# Side-chain swaps in a minibinder for acetoacetate decarboxylase

The target is acetoacetate decarboxylase from Sphingomonadaceae.

Target sequence: MSFPREPGKYYRMPVFFGPNPCPRWTPEGVPQDFAREPVRSTLGTRYLSDKAAIEAVLPEGFSIWGDPVVTVEAIYMTGFSWLAGGGYNMFDVKIPAIYASKTEGDVPGTLLMARWESLSDPITTGREELGHNKLFCDIPEISDFNGRRHASMSWRGFPFAKLWAEDLIETPAPKGNPDNRGLLSWKYIPATPRPGKKWGEEADANYATLTPPAWSGVKTTRYLSGRGGVEWARPTFEQLPTQHTIVNGFASFPILESRGAYLFDMVGGASGDDTYRLD

Starting binder: MEDKERVFELEFKFKDNGKERVLKVKIYIHENEKGEIEFIRLYTNFGDEAYFDDLDELIEYLKELIEELRKRS

Predicted structure:
């Protein structure tokens, strides 16, 4: 392997045309300013689900932290310097989890179970570098009609999830759990087989990662809360090839108790540069 | 030694554009064996989830919440 040809420079596939510092820096080498970018809105809902059902699919070393609360969020982002002022949207499924690290002990955080994104560029780098479980889908702008907000997620015209909130009122922005160490994920990269090996026998990465929480300068500029929820399709293979088992998996987590819904606006984000592997 | 968790439930009735609504608040106070508060967590039926280090932070949050509800009446 002849890369990196310039020591200390970031390379990403395709590697042929020199270092590629995106998404972390502009071409001029200016880092992303996490206190000022992105500008974002989040529509979210929470619900209590079945602990055993969730734990049955978790990687080794993970368990539920506190109540088995599923958080589902649609996140709309603009103003990234590394995108020349552009943006993209995300749709997350997250749970509170503890990873039992052999080197750090118990690491409580938020486990990212899946993140759909509306742009391929942050998908590929997020999977390869951070181990974030990213998938592609279309996430059009949030709608607001008769006091009801909607977010819709679709793949090539097939809507597979809807997220809504209604009867929203301003409430004080809540403080997050200070013990939360950040975003947990499982980085899995299968190895391309060597002669005599088969697909799935070896992995280039197979470990937990932690992305620390947002920089302290991040500001919530509006917080609304009220009623809402999420609806999952139950797609067939023909309706949602490549992703139907994932969507059906989330649809199978029962909604035992609604924990309402919220909408908040924020300036700033979290650095991916501080992401590291656990164990 | 086991930590102790106390649960408090509050309801705030208010009017929102002429409609009666109820904000339900569930507060979990986690105490060590000496009775000292280690942390407090709060959930609402409106999707709020908040955490506090002590009672002063909780009280400040609840004051702000009540004031926001009063603005709607």
């Amino acid at each position: 392997m002849s890369f990196p040809r310039e020591p200390g420079k970031y390379y990403r596939m395709p590697v042929f045309f020199g270092p590629n510092p995106c998404p972390r820096w502009t071409p001029e080498g200016v880092p992303q300013d996490f206190a000022r970018e992105p500008v974002r809105s989040t529509l979210g809902t929470r619900y209590l689900s079945d602990k055993a059902a969730i734990e049955a699919v978790l990687p080794e070393g993970f368990s539920i932290w506190g109540d088995p609360v599923v958080t589902v969020e649609a996140i709309y982002m603009t103003g990234f310097s590394w995108l020349a002022g552009g943006g993209y949207n995300m749709f997350d499924v997250k749970i509170p989890a503890i990873y039992a690290s052999k080197t750090e002990g118990d690491v409580p955080g938020t486990l990212l179970m899946a993140r759909w994104e509306s742009l391929s560029d942050p998908i590929t780098t997020g999977r390869e570098e951070l181990g974030h479980n990213k998938l592609f889908c279309d996430i059009p702008e949030i709608s607001d009609f008769n006091g009801r907000r909607h977010a819709s997620m679709s793949w090539r015209g097939f809507p597979f999830a809807k997220l809504w909130a209604e009867d929203l009122i301003e409430t004080p922005a809540p403080k997050g759990n200070p013990d939360n160490r950040g975003l947990l994920s499982w980085k899995y990269i299968p190895a391309t087989p060597r002669p005599g090996k088969k697909w799935g026998e070896e992995a280039d990465a197979n470990y937990a990662t932690l992305t620390p929480p947002a920089w302290s300068g991040v500001k919530t500029t509006r917080y609304l809360s009220g009623r809402g929820g999420v609806e999952w399709a139950r797609p067939t293979f023909e309706q949602l090839p490549t992703q139907h088992t994932i969507v059906n998996g989330f649809a199978s987590f029962p909604i035992l108790e609604s924990r309402g819904a919220y909408l908040f606006d924020m300036v700033g984000g979290a650095s991916g540069d501080d992401t590291y592997r656990l164990d | 030694m086991e930590d102790k968790e106390r649960v408090f439930e509050l309801e705030f009735k208010f009017k929102d554009n002429g409609k009666e609504r109820v904000l339900k608040v569930k507060i979990y106070i986690h105490e060590n064996e000496k009775g000292e508060i280690e942390f407090i967590r709060l959930y609402t039926n409106f999707g709020d989830e908040a955490y506090f280090d002590d009672l002063d932070e909780l009280i400040e949050y609840l004051k702000e919440l009540i004031e926001e509800l009063r603005k709607r009446s």

Every structure and every change in binding described here is computed, not measured.

## 1. R21M and E68D

If the binder undergoes R21M and E68D, its complex with the target is predicted to form less readily. On binder strand 2, M21 still rests against target D167 but cannot make arginine's hydrogen bond to that residue's backbone. On the binder helix, D68 still touches target E170, with less apparent charge conflict. The lost bond is a plausible cause, though the swaps are not tested separately.

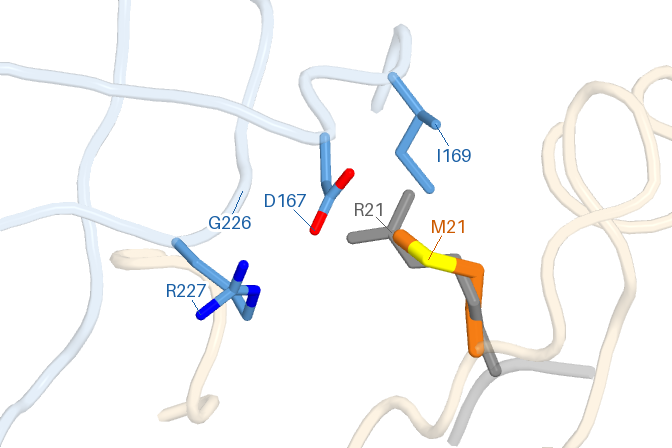
R21M near target D167, I169, G226 and R227, with the old side chain gray, the new one orange and target residues blue. Each close-up shows one of several predicted models, with close polar atoms joined by dashes; some don't hold up in repeat predictions, and the text doesn't count them.

## 2. E20D

The E20D candidate looks, in prediction, like neither a better nor a worse binder than the running best. Neither acid makes steady contact with the target from this strand 2 position, so shortening it probably matters little.

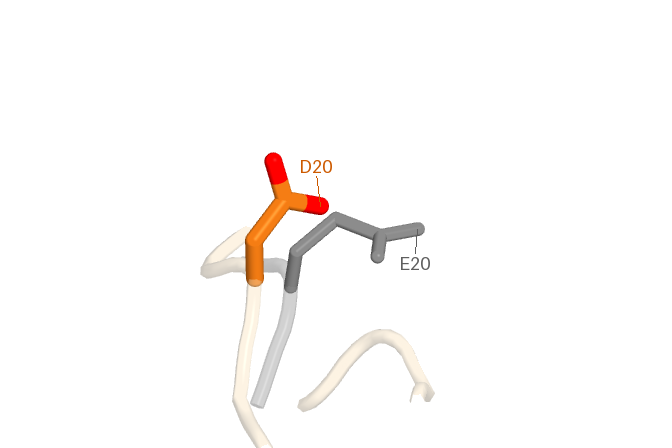
E20D, with no target residue close enough to be drawn.

## 3. K19L and Y61A

Introducing K19L and Y61A is expected to lower binding sharply. Binder K19, on strand 2, sits near the like charge of target R227, while Y61, on the helix, lies against target P172. The candidate has no reliable pose from which to read new contacts. Aromatic rings pack well on proline, so losing the tyrosine may be costly, but K19L could share the blame.

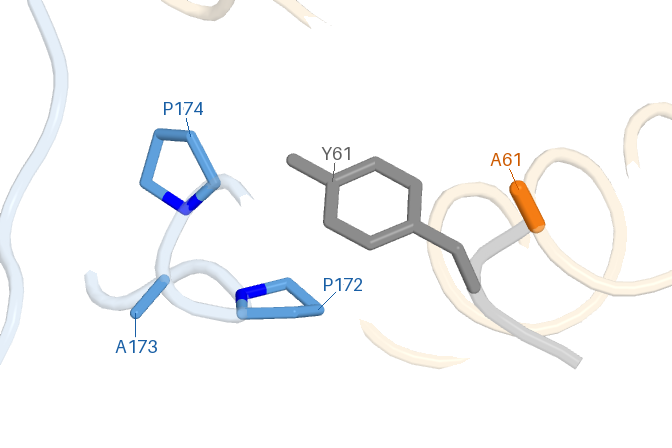
Y61A beside target P172, A173 and P174.

## 4. F46N and Y51K

With F46N and Y51K, the modelled complex seems far more loosely bound, and its arrangement is uncertain. In the running best, binder loop residue F46 covers target I169, S225 and G226 and shares a backbone hydrogen bond with G226. Binder Y51, on strand 4, pairs its backbone with target K175 and lies along G176 and N177. Both swaps trade a broad ring for a more polar side chain, and either could undermine this packing.

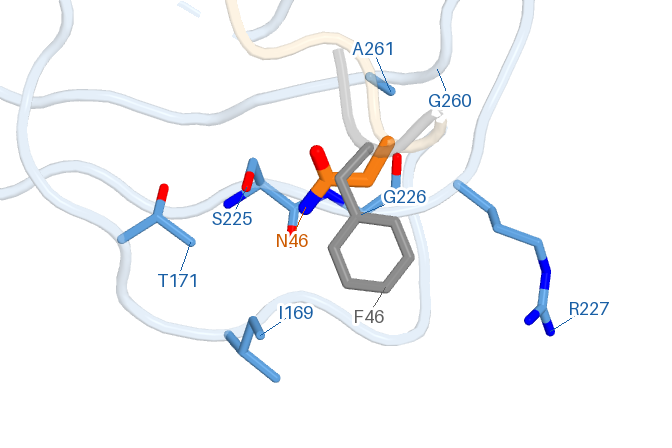
F46N, laid onto the earlier design's pose, near target I169, S225 and G226.

## 5. Y51R

Carrying Y51R alone, the binder is predicted to underperform the running best by a wide margin. No dependable pose emerges. Arginine could in principle keep the backbone bond to target K175, which suggests that the side chain itself matters. Like lysine in the previous candidate, it removes the ring from target G176 and N177 and may bring an unwelcome positive charge near K175.

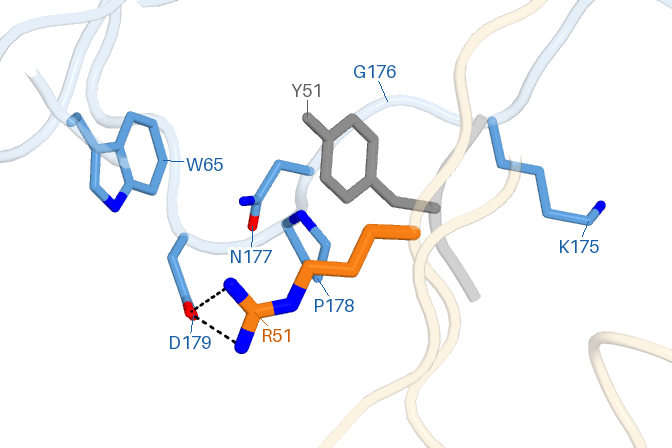
Y51R beside target K175, G176, N177 and P178.

## 6. N45S and Y61F

If the binder undergoes N45S and Y61F, the complex should, by computation, form about as readily. Binder loop position 45 only grazes target G226, R259 and G260 with either residue. F61 keeps a ring on target P172, so the hydroxyl appears dispensable here. Elsewhere, binder Y51 gains contact with target P178, and binder R41 loses its salt bridge to target D67.

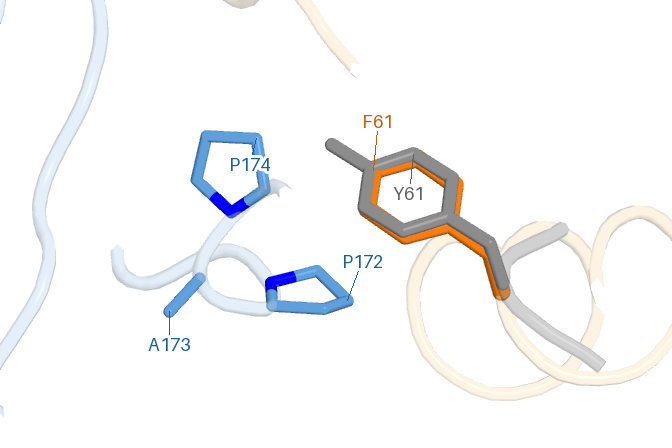
Y61F beside target P172, A173 and P174.

## 7. D48I

The D48I candidate looks like a better binder in prediction and becomes the running best. On binder strand 4, D48 hydrogen-bonds to target T171, Y223 and S225. Isoleucine gives up these bonds and packs against T171 and S225 instead. A carboxylate must shed water to enter an interface, and its bonds here may not repay that cost, whereas a nonpolar side chain benefits from burial.

Other contacts shift too. Binder Y43 meets target R259, binder Y61 reaches target P174, and the charge conflict between binder E68 and target E170 disappears.

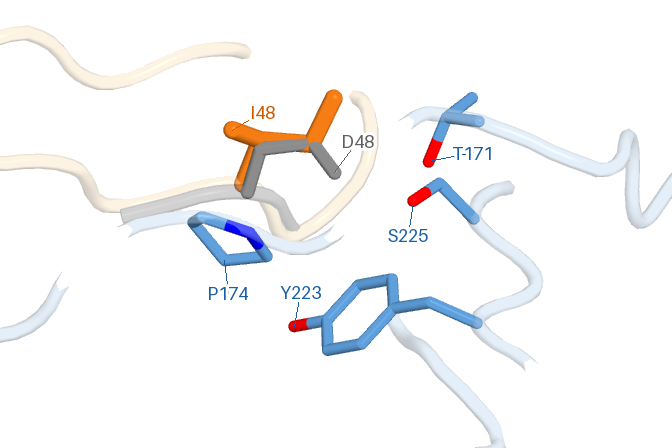
D48I among target T171, P174, Y223 and S225.

## 8. F14M and A50I

Introducing F14M and A50I is predicted to lower binding greatly. Binder F14, on strand 1, touches target I169, and the methyl of A50, on strand 4, sits against target P174. The candidate cannot be placed with confidence. A branched isoleucine may crowd a space suited to alanine, although the effect of F14M cannot be separated out.

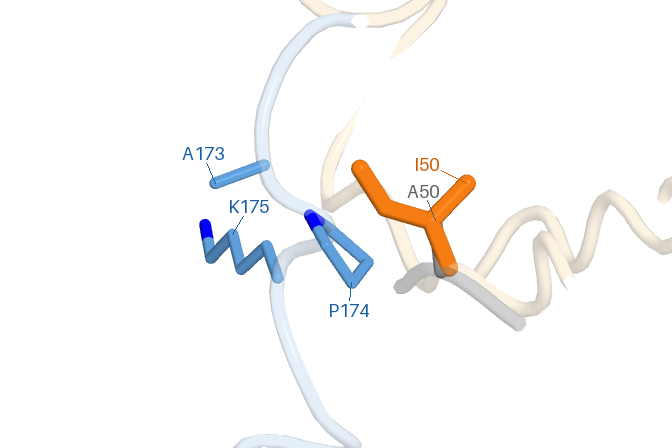
A50I beside target A173, P174 and K175.

## 9. E57P

With E57P, the modelled complex seems about as tightly bound. Binder E57, on the helix, forms a salt bridge with target K175, while proline makes no lasting contact. The bridge from binder D53 to the same lysine also goes. These charge pairs apparently add little, perhaps because water competes for them.

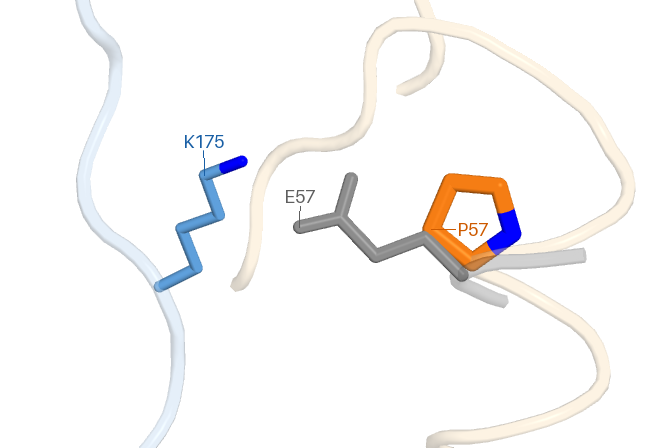
E57P near target K175.

## 10. F46M and E68A

Carrying F46M and E68A, the binder is predicted to outperform the running best, and both swaps are kept. By this stage binder F46 packs only against target G226. M46 touches both S225 and G226 and preserves the backbone bond, so its flexible chain may fit this surface better. Binder A68, like the glutamate before it, merely brushes target E170 to P172, but it now skims I169 too and carries no charge near E170.

Either swap could supply the gain. It comes even though binder G47 loses a hydrogen bond to target R46 and binder D16 approaches the like charge of target D167.

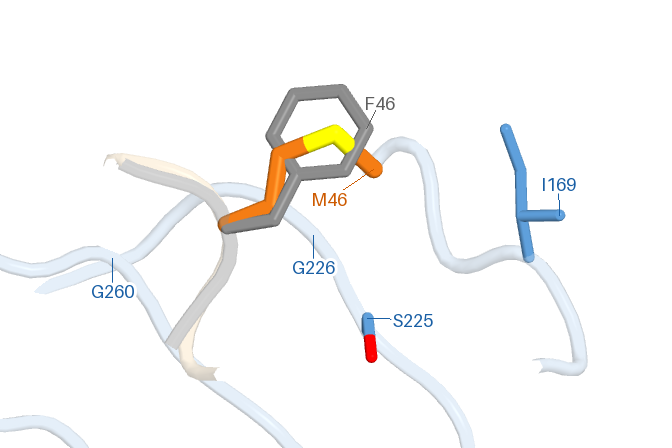
F46M among target I169, S225, G226 and G260.

## 11. L55Y and R72Q

If the binder undergoes L55Y and R72Q, both on its helix, the complex is expected to form about as readily. Position 55 has no steady target contact with either residue. Q72 touches target I169 as arginine does, suggesting that this contact needs no charge. Binder Y43 gains a hydrogen bond to target R259, while binder L69 leaves target I169.

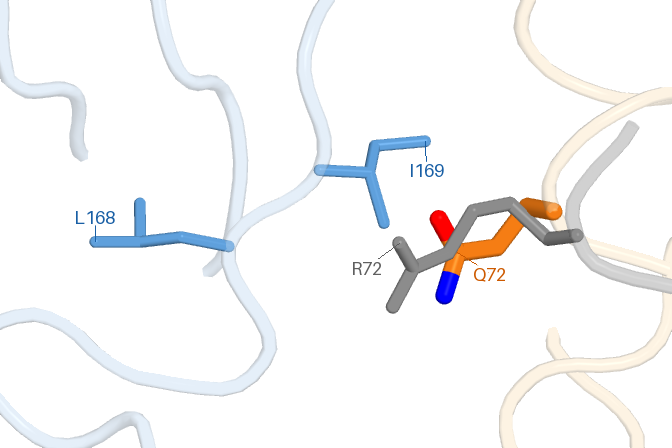
R72Q beside target L168 and I169.

## 12. F14Y and L65V

The modelled F14Y and L65V candidate looks neither better nor worse than the running best. Binder Y14 loses its hold on target I169, while the smaller V65, on the helix, still reaches target T171.

The polar contacts rearrange, and may offset one another. Binder R21 takes over the salt bridge to target D167 from binder K19, gives up its packing and backbone bond there, and nears the like charge of target R227. Binder R72 gains a bond to the backbone of target L168.

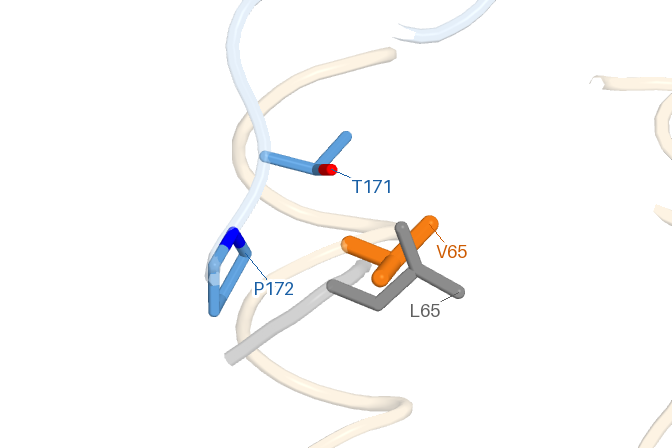
L65V beside target T171 and P172.

## 13. E64A

Introducing E64A is predicted to leave binding essentially intact. From the binder helix, alanine touches target P172 just as glutamate does. The contact probably needs only the base of the side chain.

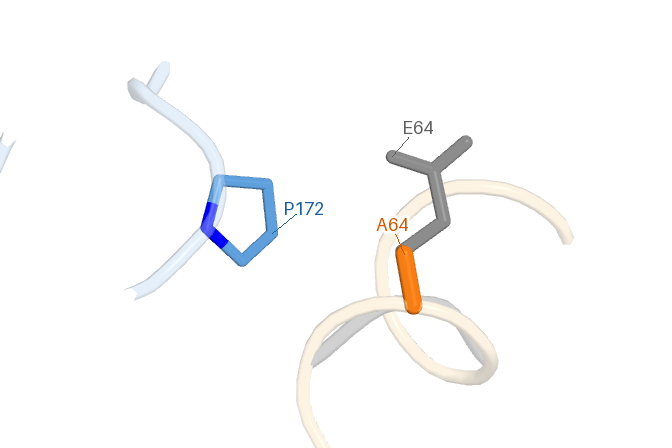
E64A beside target P172.

## 14. E49D and R72M

With E49D and R72M, the computed complex seems about as tightly bound. On binder strand 4, E49 lies against target R46 and forms a salt bridge with it, but the shorter D49 hardly reaches. Binder M72 maintains contact with target I169.

Elsewhere, binder M46 joins target I169 as binder L69 leaves it. Target R259 gains a hydrogen bond from binder Y43 and a like-charged neighbor in binder R41. The bridge from position 49 appears dispensable in this setting.

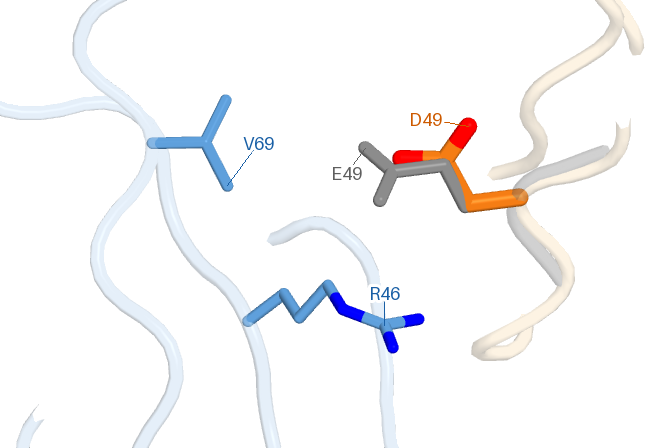
E49D near target R46 and V69.

## 15. E49K and Y61K

Carrying E49K and Y61K, the binder is predicted to fall far short of the running best. Binder K49 still touches target R46, but a positive charge replaces the salt-bridging acid. Binder Y61 by now packs on target P172 and P174 and bonds to the P172 backbone, and K61 keeps none of this. Binder I48 also loses target T171, and binder E64 loses P172.

New polar contacts, from binder K26 to target E257 and binder Y28 to target D67, do not compensate. Both candidates lacking a ring at position 61 fare badly, which points to that loss, though each carries a second swap.

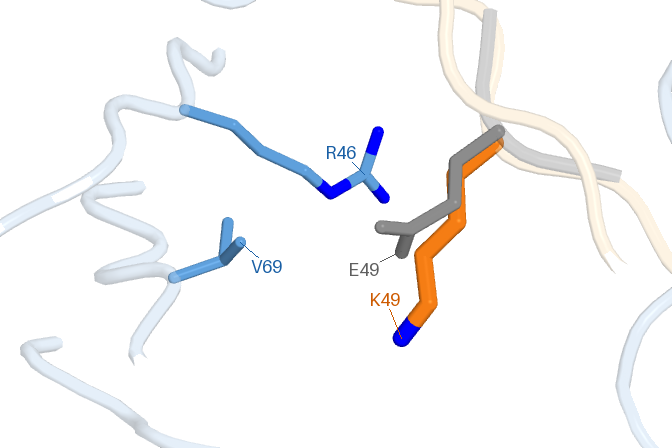
E49K near target R46 and V69.

## What this target wants from a binder

The overall best is candidate 10, which carries F46M, D48I and E68A. It is predicted to bind far better than the starting design, with a confidently modelled interface.

Final binder: MEDKERVFELEFKFKDNGKERVLKVKIYIHENEKGEIEFIRLYTNMGIEAYFDDLDELIEYLKELIEALRKRS

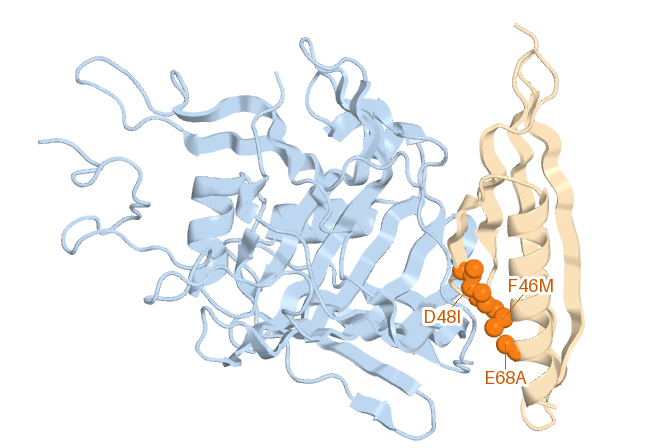
The final complex, with the target pale blue, the binder pale orange and the side chains that differ from the start as orange spheres.

The predictions favor close, largely nonpolar packing along the target loop from I169 to N177 and the neighboring strand at S225 and G226. Backbone hydrogen bonds anchor it, joining binder M46, G47 and Y51 to target G226, R259 and K175, respectively.

The clearest preferences are isoleucine over aspartate at binder position 48 and tyrosine over arginine at 51. Evidence from paired swaps also favors an aromatic ring at 61 against the target prolines, methionine at 46 together with alanine at 68, and, more tentatively, a small residue at 50 and arginine at 21 beside target D167.

Binder positions 20, 45, 55, 57, 64, 65 and 72 tolerate the swaps tried, and the salt bridges from 49, 53 and 57 appear expendable. The predictions argue against burying an acid at 48 or placing a positive charge at 51. With less certainty, they also discourage removing the ring at 61, enlarging 50, putting asparagine at 46 or facing target R46 with a lysine.